The target is the bacterial regulatory protein SoxS: MQAAPDRLGYFDISWRTSIMLLRTTFVLLALGAAPAAAELRLMMIEQPGCVWCEAWDREVAPVYDRTAEGQAAPLVRQQLRADLPEGVSLARPATFTPTFVLTEDGHEVGRIEGYPGDSFFWALLGQMLAGRPEG

The starting binder is a nanobody, numbered sequentially along its chain: ELQLVESGGGLVQAGGSLTVSCAASGRTDGITSLGWSRQAPGKERELVAGILPGGRLYYADTVKGRFTISRDNAKNTLYLQMNSLKPEDTAMYYCAARLVLPDRRPTDYWGQGTQVTVSG

Folding the sequences together gives this model.
Amino acid sequence: MQAAPDRLGYFDISWRTSIMLLRTTFVLLALGAAPAAAELRLMMIEQPGCVWCEAWDREVAPVYDRTAEGQAAPLVRQQLRADLPEGVSLARPATFTPTFVLTEDGHEVGRIEGYPGDSFFWALLGQMLAGRPEG
Amino acid sequence: ELQLVESGGGLVQAGGSLTVSCAASGRTDGITSLGWSRQAPGKERELVAGILPGGRLYYADTVKGRFTISRDNAKNTLYLQMNSLKPEDTAMYYCAARLVLPDRRPTDYWGQGTQVTVSG
Repeated sequence: MQAAPDRLGYFDISWRTSIMLLRTTFVLLALGAAPAAAELRLMMIEQPGCVWCEAWDREVAPVYDRTAEGQAAPLVRQQLRADLPEGVSLARPATFTPTFVLTEDGHEVGRIEGYPGDSFFWALLGQMLAGRPEG
Repeated sequence: ELQLVESGGGLVQAGGSLTVSCAASGRTDGITSLGWSRQAPGKERELVAGILPGGRLYYADTVKGRFTISRDNAKNTLYLQMNSLKPEDTAMYYCAARLVLPDRRPTDYWGQGTQVTVSG
């Protein structure tokens, strides 16, 4: 149990210290907080035996995470008929694979239906990302 | 084997129009994507326009509203109609196709290119 000196001197010092720590923490959080950016993900909706998914896995997946696009919208893999992750909504169900869905804070803002080859994939993804504030 | 041959390039004044063509021959029944890329001197090749699976069209933002891609399936010919040409459109224009067959990996084919020069 705390003794009586804590109430008189300790409270005053602790209150001022707590205020300084709160101000310092608030300033550091404000200085360390970049302007709020939307959380982007690229959800690849796939299924076993999908030849076009295998082509994407050979041509794009090995480098995806190292590209500016991949860093802006990290990959999430999703099975075609599995339940969606919590907080994720699609504008409409995916009906074939692969379907790539760009989500902003879990909500679909664009999609690429099918895999048209790496050049068109990058071009389409780039256009979906460019129609948005860059994160 | 799929072969792509571009034609129709040339010299044109700024504001003018030009159509480039790409004739496809050989194994054409597995083509899933067709498109045009361009490469200006000292720059990397960039995708300009395409016809994707399902008939979806792609245009680079720098050419939207000025360029029109089309295909004549009977002639196996891809077209790029270029209007309101700018000096920045000067480049070698390449036709490209992605071929997918059941017994082979997807394969990309490119033509030799046709030069488009826009004088300002």

All structures and binding outcomes here are predictions, with no experimental measurements behind them.

## Arg98 to Met

The binder's Arg98, in CDR3, forms a salt bridge with target Glu59 and rests against target Gly117. Is swapping it for Met predicted to improve on the starting baseline?

No, it is a step backward, and the design has no reliable placement on the target. Met is long but uncharged, so losing the pairing with Glu59 is the likely cost.

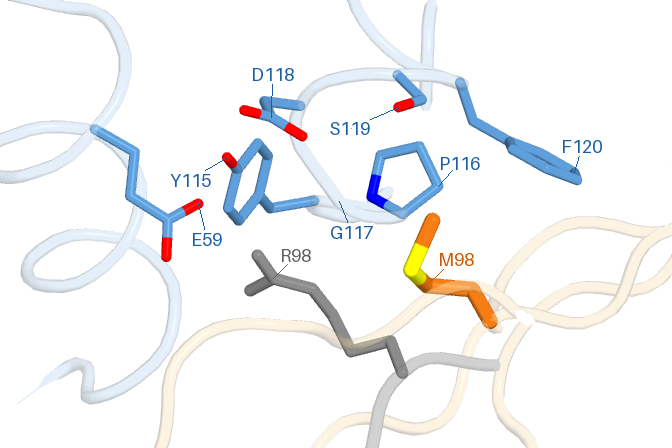
Arg98 to Met near target Glu59 and Gly117, with the old side chain gray, the new one orange and target residues blue. Each close-up shows one of several predicted models, with close polar atoms joined by dashes; the discussion ignores those that don't recur across predictions.

## Thr32 to Lys

In CDR1, Thr32 lies against target Trp52. Does Lys here favour or disfavour predicted binding?

It disfavours binding, and no convincing complex emerges. A long, charged side chain may fit poorly beside the tryptophan ring.

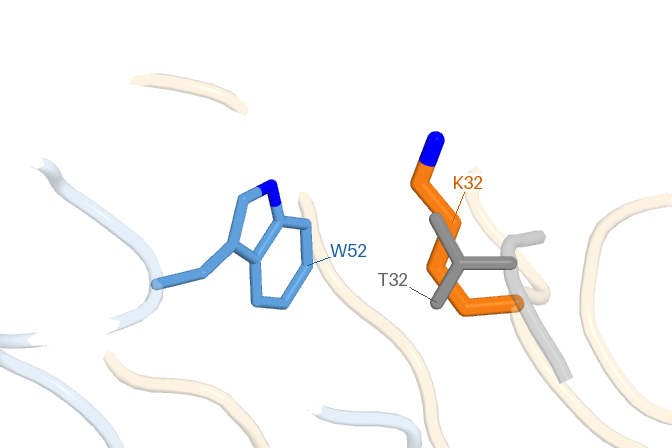
Thr32 to Lys beside target Trp52.

## Tyr58 to His

Tyr58, in CDR2, contacts Phe120, Ala123, Leu124 and Gln127 along a target helix. Does His make a better or a worse binder?

A worse one, by prediction, with an uncertain position on the target. The smaller, more polar ring probably covers this largely hydrophobic surface less well.

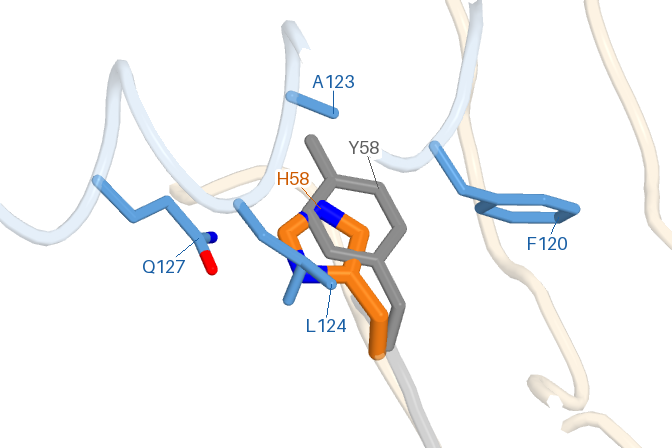
Tyr58 to His, laid onto the earlier pose, with target Phe120, Ala123, Leu124 and Gln127.

## Gly50 to Val

Gly50, in CDR2, only grazes target Phe120. Would you keep a swap to Val or drop it?

Keep it; predicted binding improves, and this becomes the baseline. Val50 presses against target Phe120 and Leu124, plausibly filling space that glycine leaves empty. Nearby contacts shift too: binder Leu47 reaches target Ala123 and Leu124, while binder Leu52 and Tyr58 let go of Phe120.

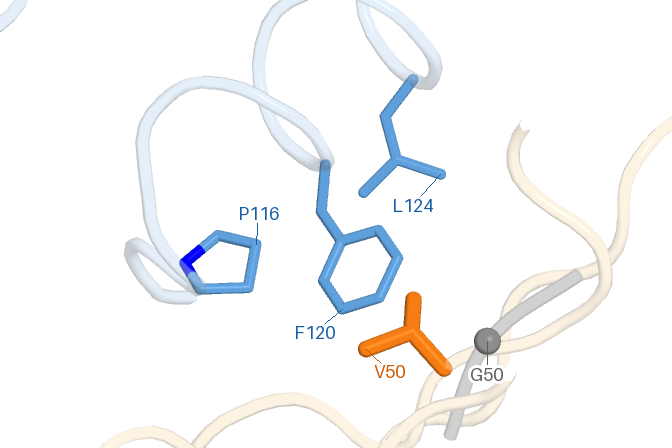
Gly50 to Val with target Pro116, Phe120 and Leu124.

## Ser33 to Thr

In this baseline, Ser33 of CDR1 sits against target Pro116. Is Thr a gain, a loss or neutral?

It is a large predicted gain, and Thr33 joins Val50 in the baseline. It hydrogen bonds to the backbone of target Pro116 and nestles against both that proline and target Phe120. Threonine keeps the hydroxyl and adds a methyl group, which likely improves the fit while steadying the hydrogen bond.

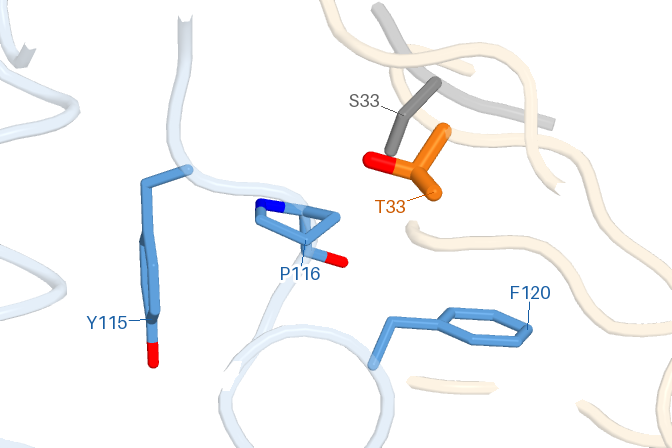
Ser33 to Thr with target Tyr115, Pro116 and Phe120.

## Leu52 to Glu

Leu52, in CDR2, covers Gly114 and Pro116 in a target loop. Does Glu give a stronger binder, a weaker one or no change?

The prediction is a much weaker binder, without a dependable bound arrangement. Burying a carboxylate here probably strips it of water without offering a positive partner.

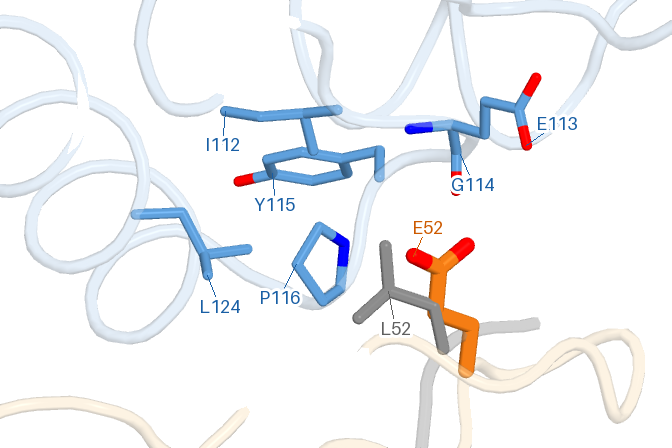
Leu52 to Glu with target Glu113, Gly114 and Pro116.

## Gly54 to Phe

Gly54, in CDR2, makes only glancing contact with target Phe96. Is Phe predicted to improve on the baseline?

No, the two are roughly equal, so Gly54 stays. The new ring does lean on target Phe96, but the added contact brings no evident benefit, and the contacts alone do not say why.

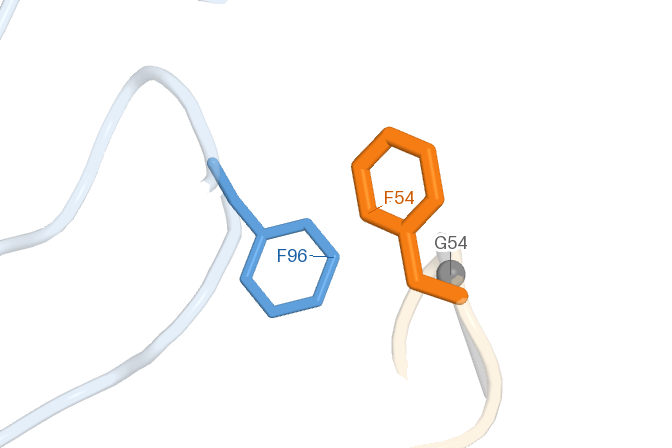
Gly54 to Phe beside target Phe96.

## Val50 to Thr

The binder's Val50 rests on target Phe120. Does the similarly shaped Thr favour or disfavour binding?

It strongly disfavours predicted binding, and the binder cannot be placed with confidence. Trading a methyl for a hydroxyl hardly changes size. Since Val also beats Gly, this site seems to need bulk that is nonpolar.

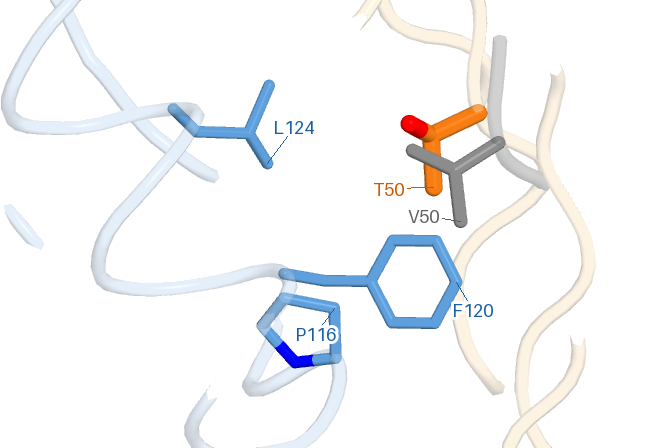
Val50 to Thr with target Pro116, Phe120 and Leu124.

## Thr32 to Tyr

The binder's Thr32 still touches target Trp52. Does Tyr make a better or a worse binder?

A far worse one, in the prediction. Tyr32 keeps the Trp52 contact and hydrogen bonds to the backbone of target Tyr115. However, binder Thr33 loses its hydrogen bond to target Pro116, and binder Leu52 and Pro53 part from target Gly114 and Trp52, respectively. Together with Lys, this suggests that large side chains here disturb the surrounding fit.

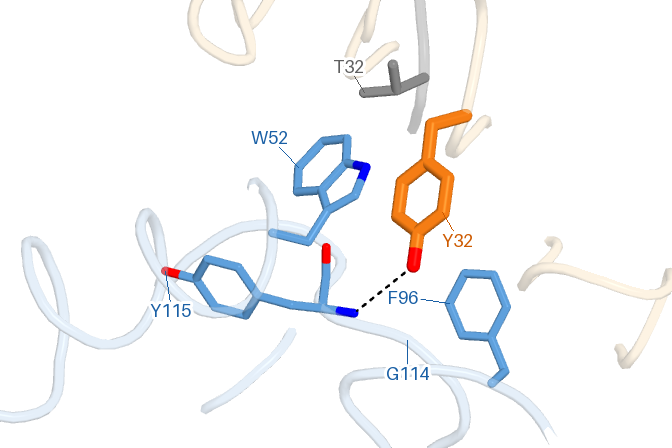
Thr32 to Tyr with target Trp52, Phe96, Gly114 and Tyr115.

## Gly35 to Lys

Gly35, in CDR1, just brushes target Phe120. Would you call a swap to Lys a gain, a loss or neutral?

It is a large predicted loss, leaving the bound geometry unresolved. There is probably little room for a long side chain, especially one bringing charge to a hydrophobic patch.

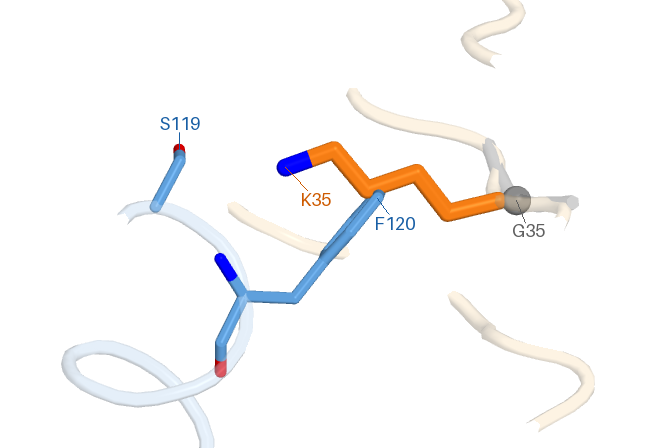
Gly35 to Lys, laid onto the earlier pose, with target Ser119 and Phe120.

## Pro106 to Asn

Pro106, in CDR3, skims Ala55, Arg58 and Glu59 on a target helix. Where does Asn belong: stronger binder, weaker binder or no change?

It is predicted to be much weaker. Asn106 only just reaches Glu59, and contacts rearrange elsewhere, with binder Leu52 leaving target Gly114 and binder Pro53 leaving target Trp52. Asn offers neither proline's rigidity nor its nonpolar surface, and either lack could matter.

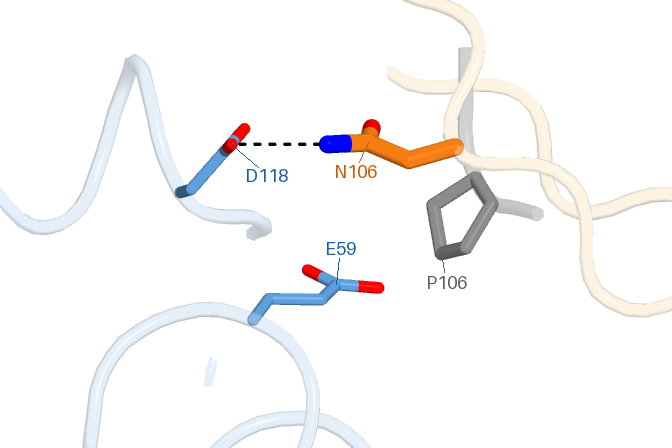
Pro106 to Asn, with the old binder laid onto the new pose, near target Glu59 and Asp118.

## Pro53 to Gly

Pro53, in CDR2, tucks against target Trp52 and Tyr115. Would you keep Gly here or drop it?

Drop it; predicted binding suffers badly. Gly53 has no consistent contact with the target, and hydrogen bonds vanish from binder Thr33 to target Pro116 and from binder Asp61 to target Gln127. Proline likely both fills this aromatic nook and holds its own loop in shape.

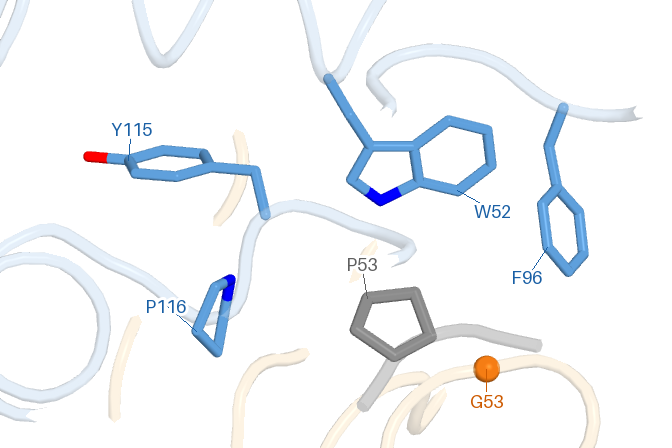
Pro53 to Gly with target Trp52, Phe96, Tyr115 and Pro116.

## Arg56 to His

Arg56, in CDR2, forms a salt bridge with target Glu113 but lies near the like charge of target Arg92. Is His predicted to be an improvement?

No, it is roughly equal, and the baseline keeps Arg. His56 touches Glu113 and hydrogen bonds to its backbone. That bond, with less repulsion from Arg92, may offset the lost salt bridge.

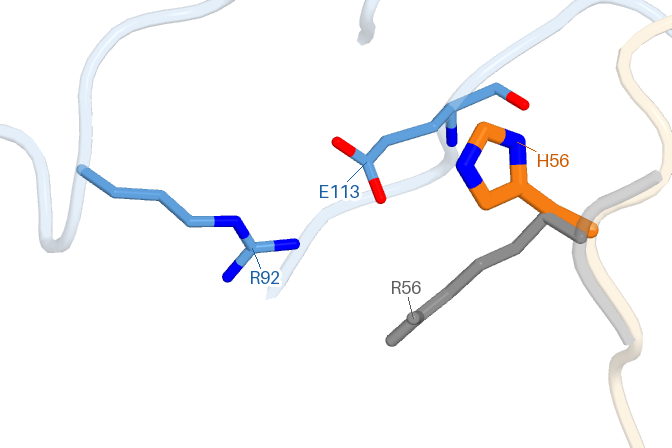
Arg56 to His with target Arg92 and Glu113.

## Arg56 to Glu

Swapping binder Arg56 for Glu reverses the charge facing target Arg92 and Glu113. Does this favour or disfavour binding?

It heavily disfavours predicted binding. Glu56 forms a salt bridge with Arg92 but sits near the negative Glu113. Binder Tyr58 and Thr33 also lose their hydrogen bonds to the target backbone at Glu113 and Pro116. Given that Arg and His fare alike, suiting Glu113 appears to matter more than pairing with Arg92.

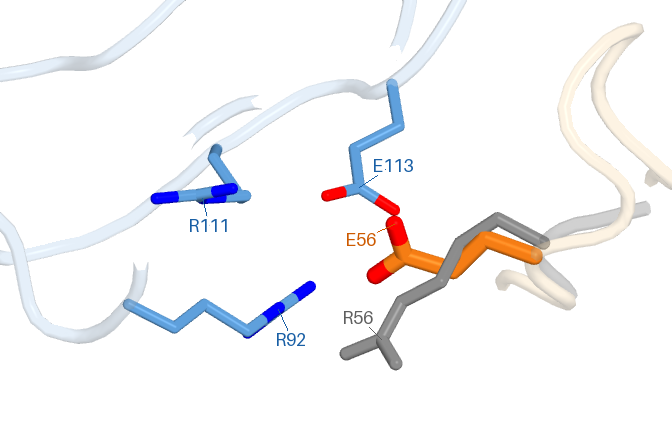
Arg56 to Glu, with the old binder laid onto the new pose, near target Arg92, Arg111 and Glu113.

## Pro53 to Phe

The binder's Pro53 meets the rings of target Trp52 and Tyr115. Does Phe make a better or a worse binder?

A worse one, as modelled. Phe53 holds on to Trp52 but not Tyr115, and binder Thr33 and Asp61 lose the same hydrogen bonds as with Gly. With smaller and larger residues both falling short, proline's particular shape seems to be what counts.

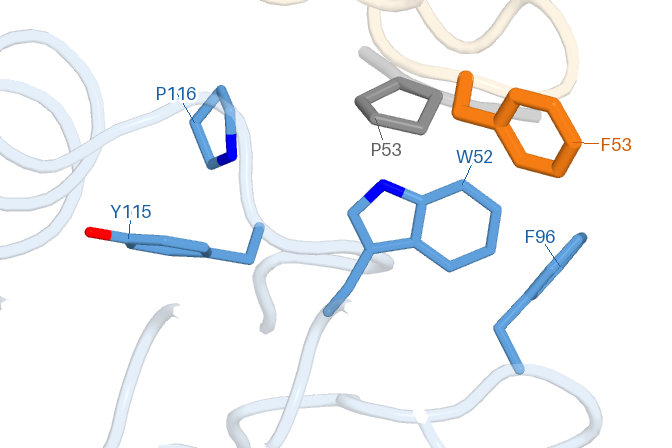
Pro53 to Phe with target Trp52, Phe96, Tyr115 and Pro116.

## Pro106 to Phe

Back in CDR3, Pro106 has only a light hold on target Ala55, Arg58 and Glu59. Is Phe a gain, a loss or neutral?

It is a predicted gain, and Phe106 enters the baseline. Its ring settles against target Val51, Trp52 and Ala55. Binder Arg104 now touches Val51, hydrogen bonds to the backbone of target Gly49 and forms a salt bridge with target Glu54, though binder Thr32 leaves Trp52. Set beside Asn, this suggests that nonpolar surface matters more here than proline's rigidity.

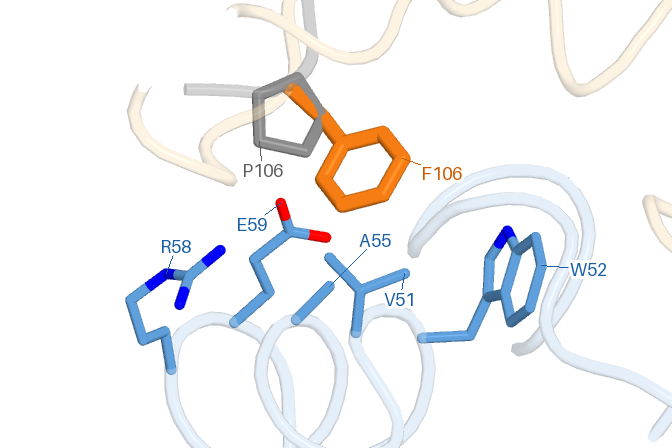
Pro106 to Phe with target Val51, Trp52, Ala55, Arg58 and Glu59.

## Tyr58 to Phe

The binder's Tyr58 now hydrogen bonds to the target backbone at Arg111 and Glu113, and lies against target Arg111, Ile112 and Leu124. Does Phe give a stronger binder, a weaker one or no change?

A much weaker binder is predicted, with no trustworthy placement. Phe lacks the hydroxyl that likely ties this ring to the target strand. His lacks it too, though that swap comes on a baseline without these bonds, so ring size may also count.

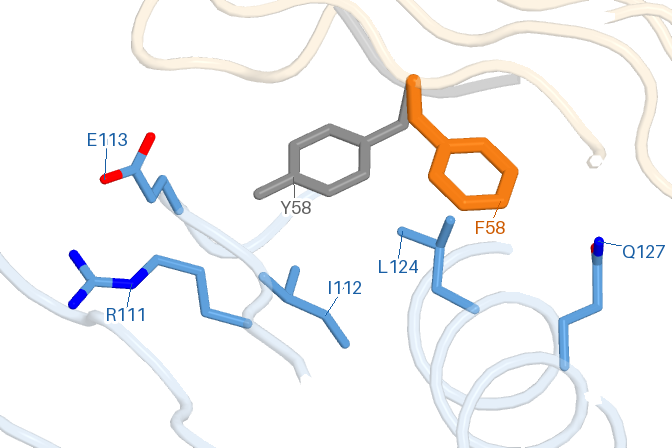
Tyr58 to Phe with target Arg111, Ile112, Glu113 and Leu124.

## What the target wants

The best design overall carries Ser33 to Thr, Gly50 to Val and Pro106 to Phe. It is predicted to bind far better than the start, through a confidently modelled interface.

Its sequence is: ELQLVESGGGLVQAGGSLTVSCAASGRTDGITTLGWSRQAPGKERELVAVILPGGRLYYADTVKGRFTISRDNAKNTLYLQMNSLKPEDTAMYYCAARLVLPDRRFTDYWGQGTQVTVSG

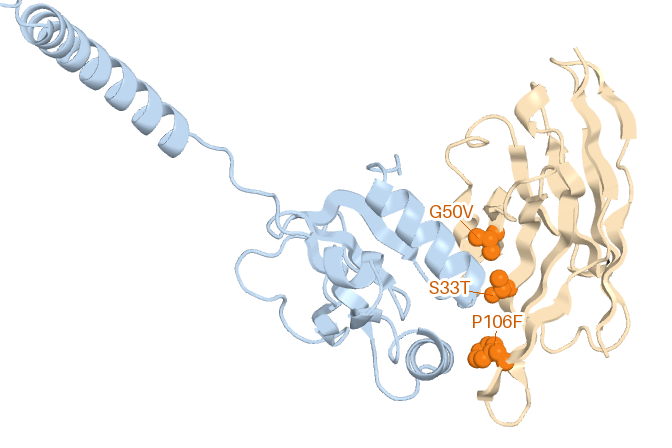
The final complex, with the target pale blue, the binder pale orange and side chains that differ from the start as orange spheres.

The predictions favour close, nonpolar cover over target Pro116, Phe120 and Leu124, supplied by binder Leu47, Val50 and Leu52, with Thr33 adding both packing and a hydrogen bond to the target backbone. Around target Trp52, they favour a compact proline at binder position 53 and a large hydrophobic ring at 106. The preferred polar anchors are binder Tyr58, bonded to the target strand, and binder Arg98, paired with target Glu59. Binder position 56 accepts Arg or His, and 54 accepts Gly or Phe.

The predictions argue against polarity at binder positions 50 and 106, negative charge at 52 and 56, and long or bulky side chains at 32 and 35. They also caution against judging a swap by its own new contacts, since several designs that add one lose the Thr33 hydrogen bond and fare much worse.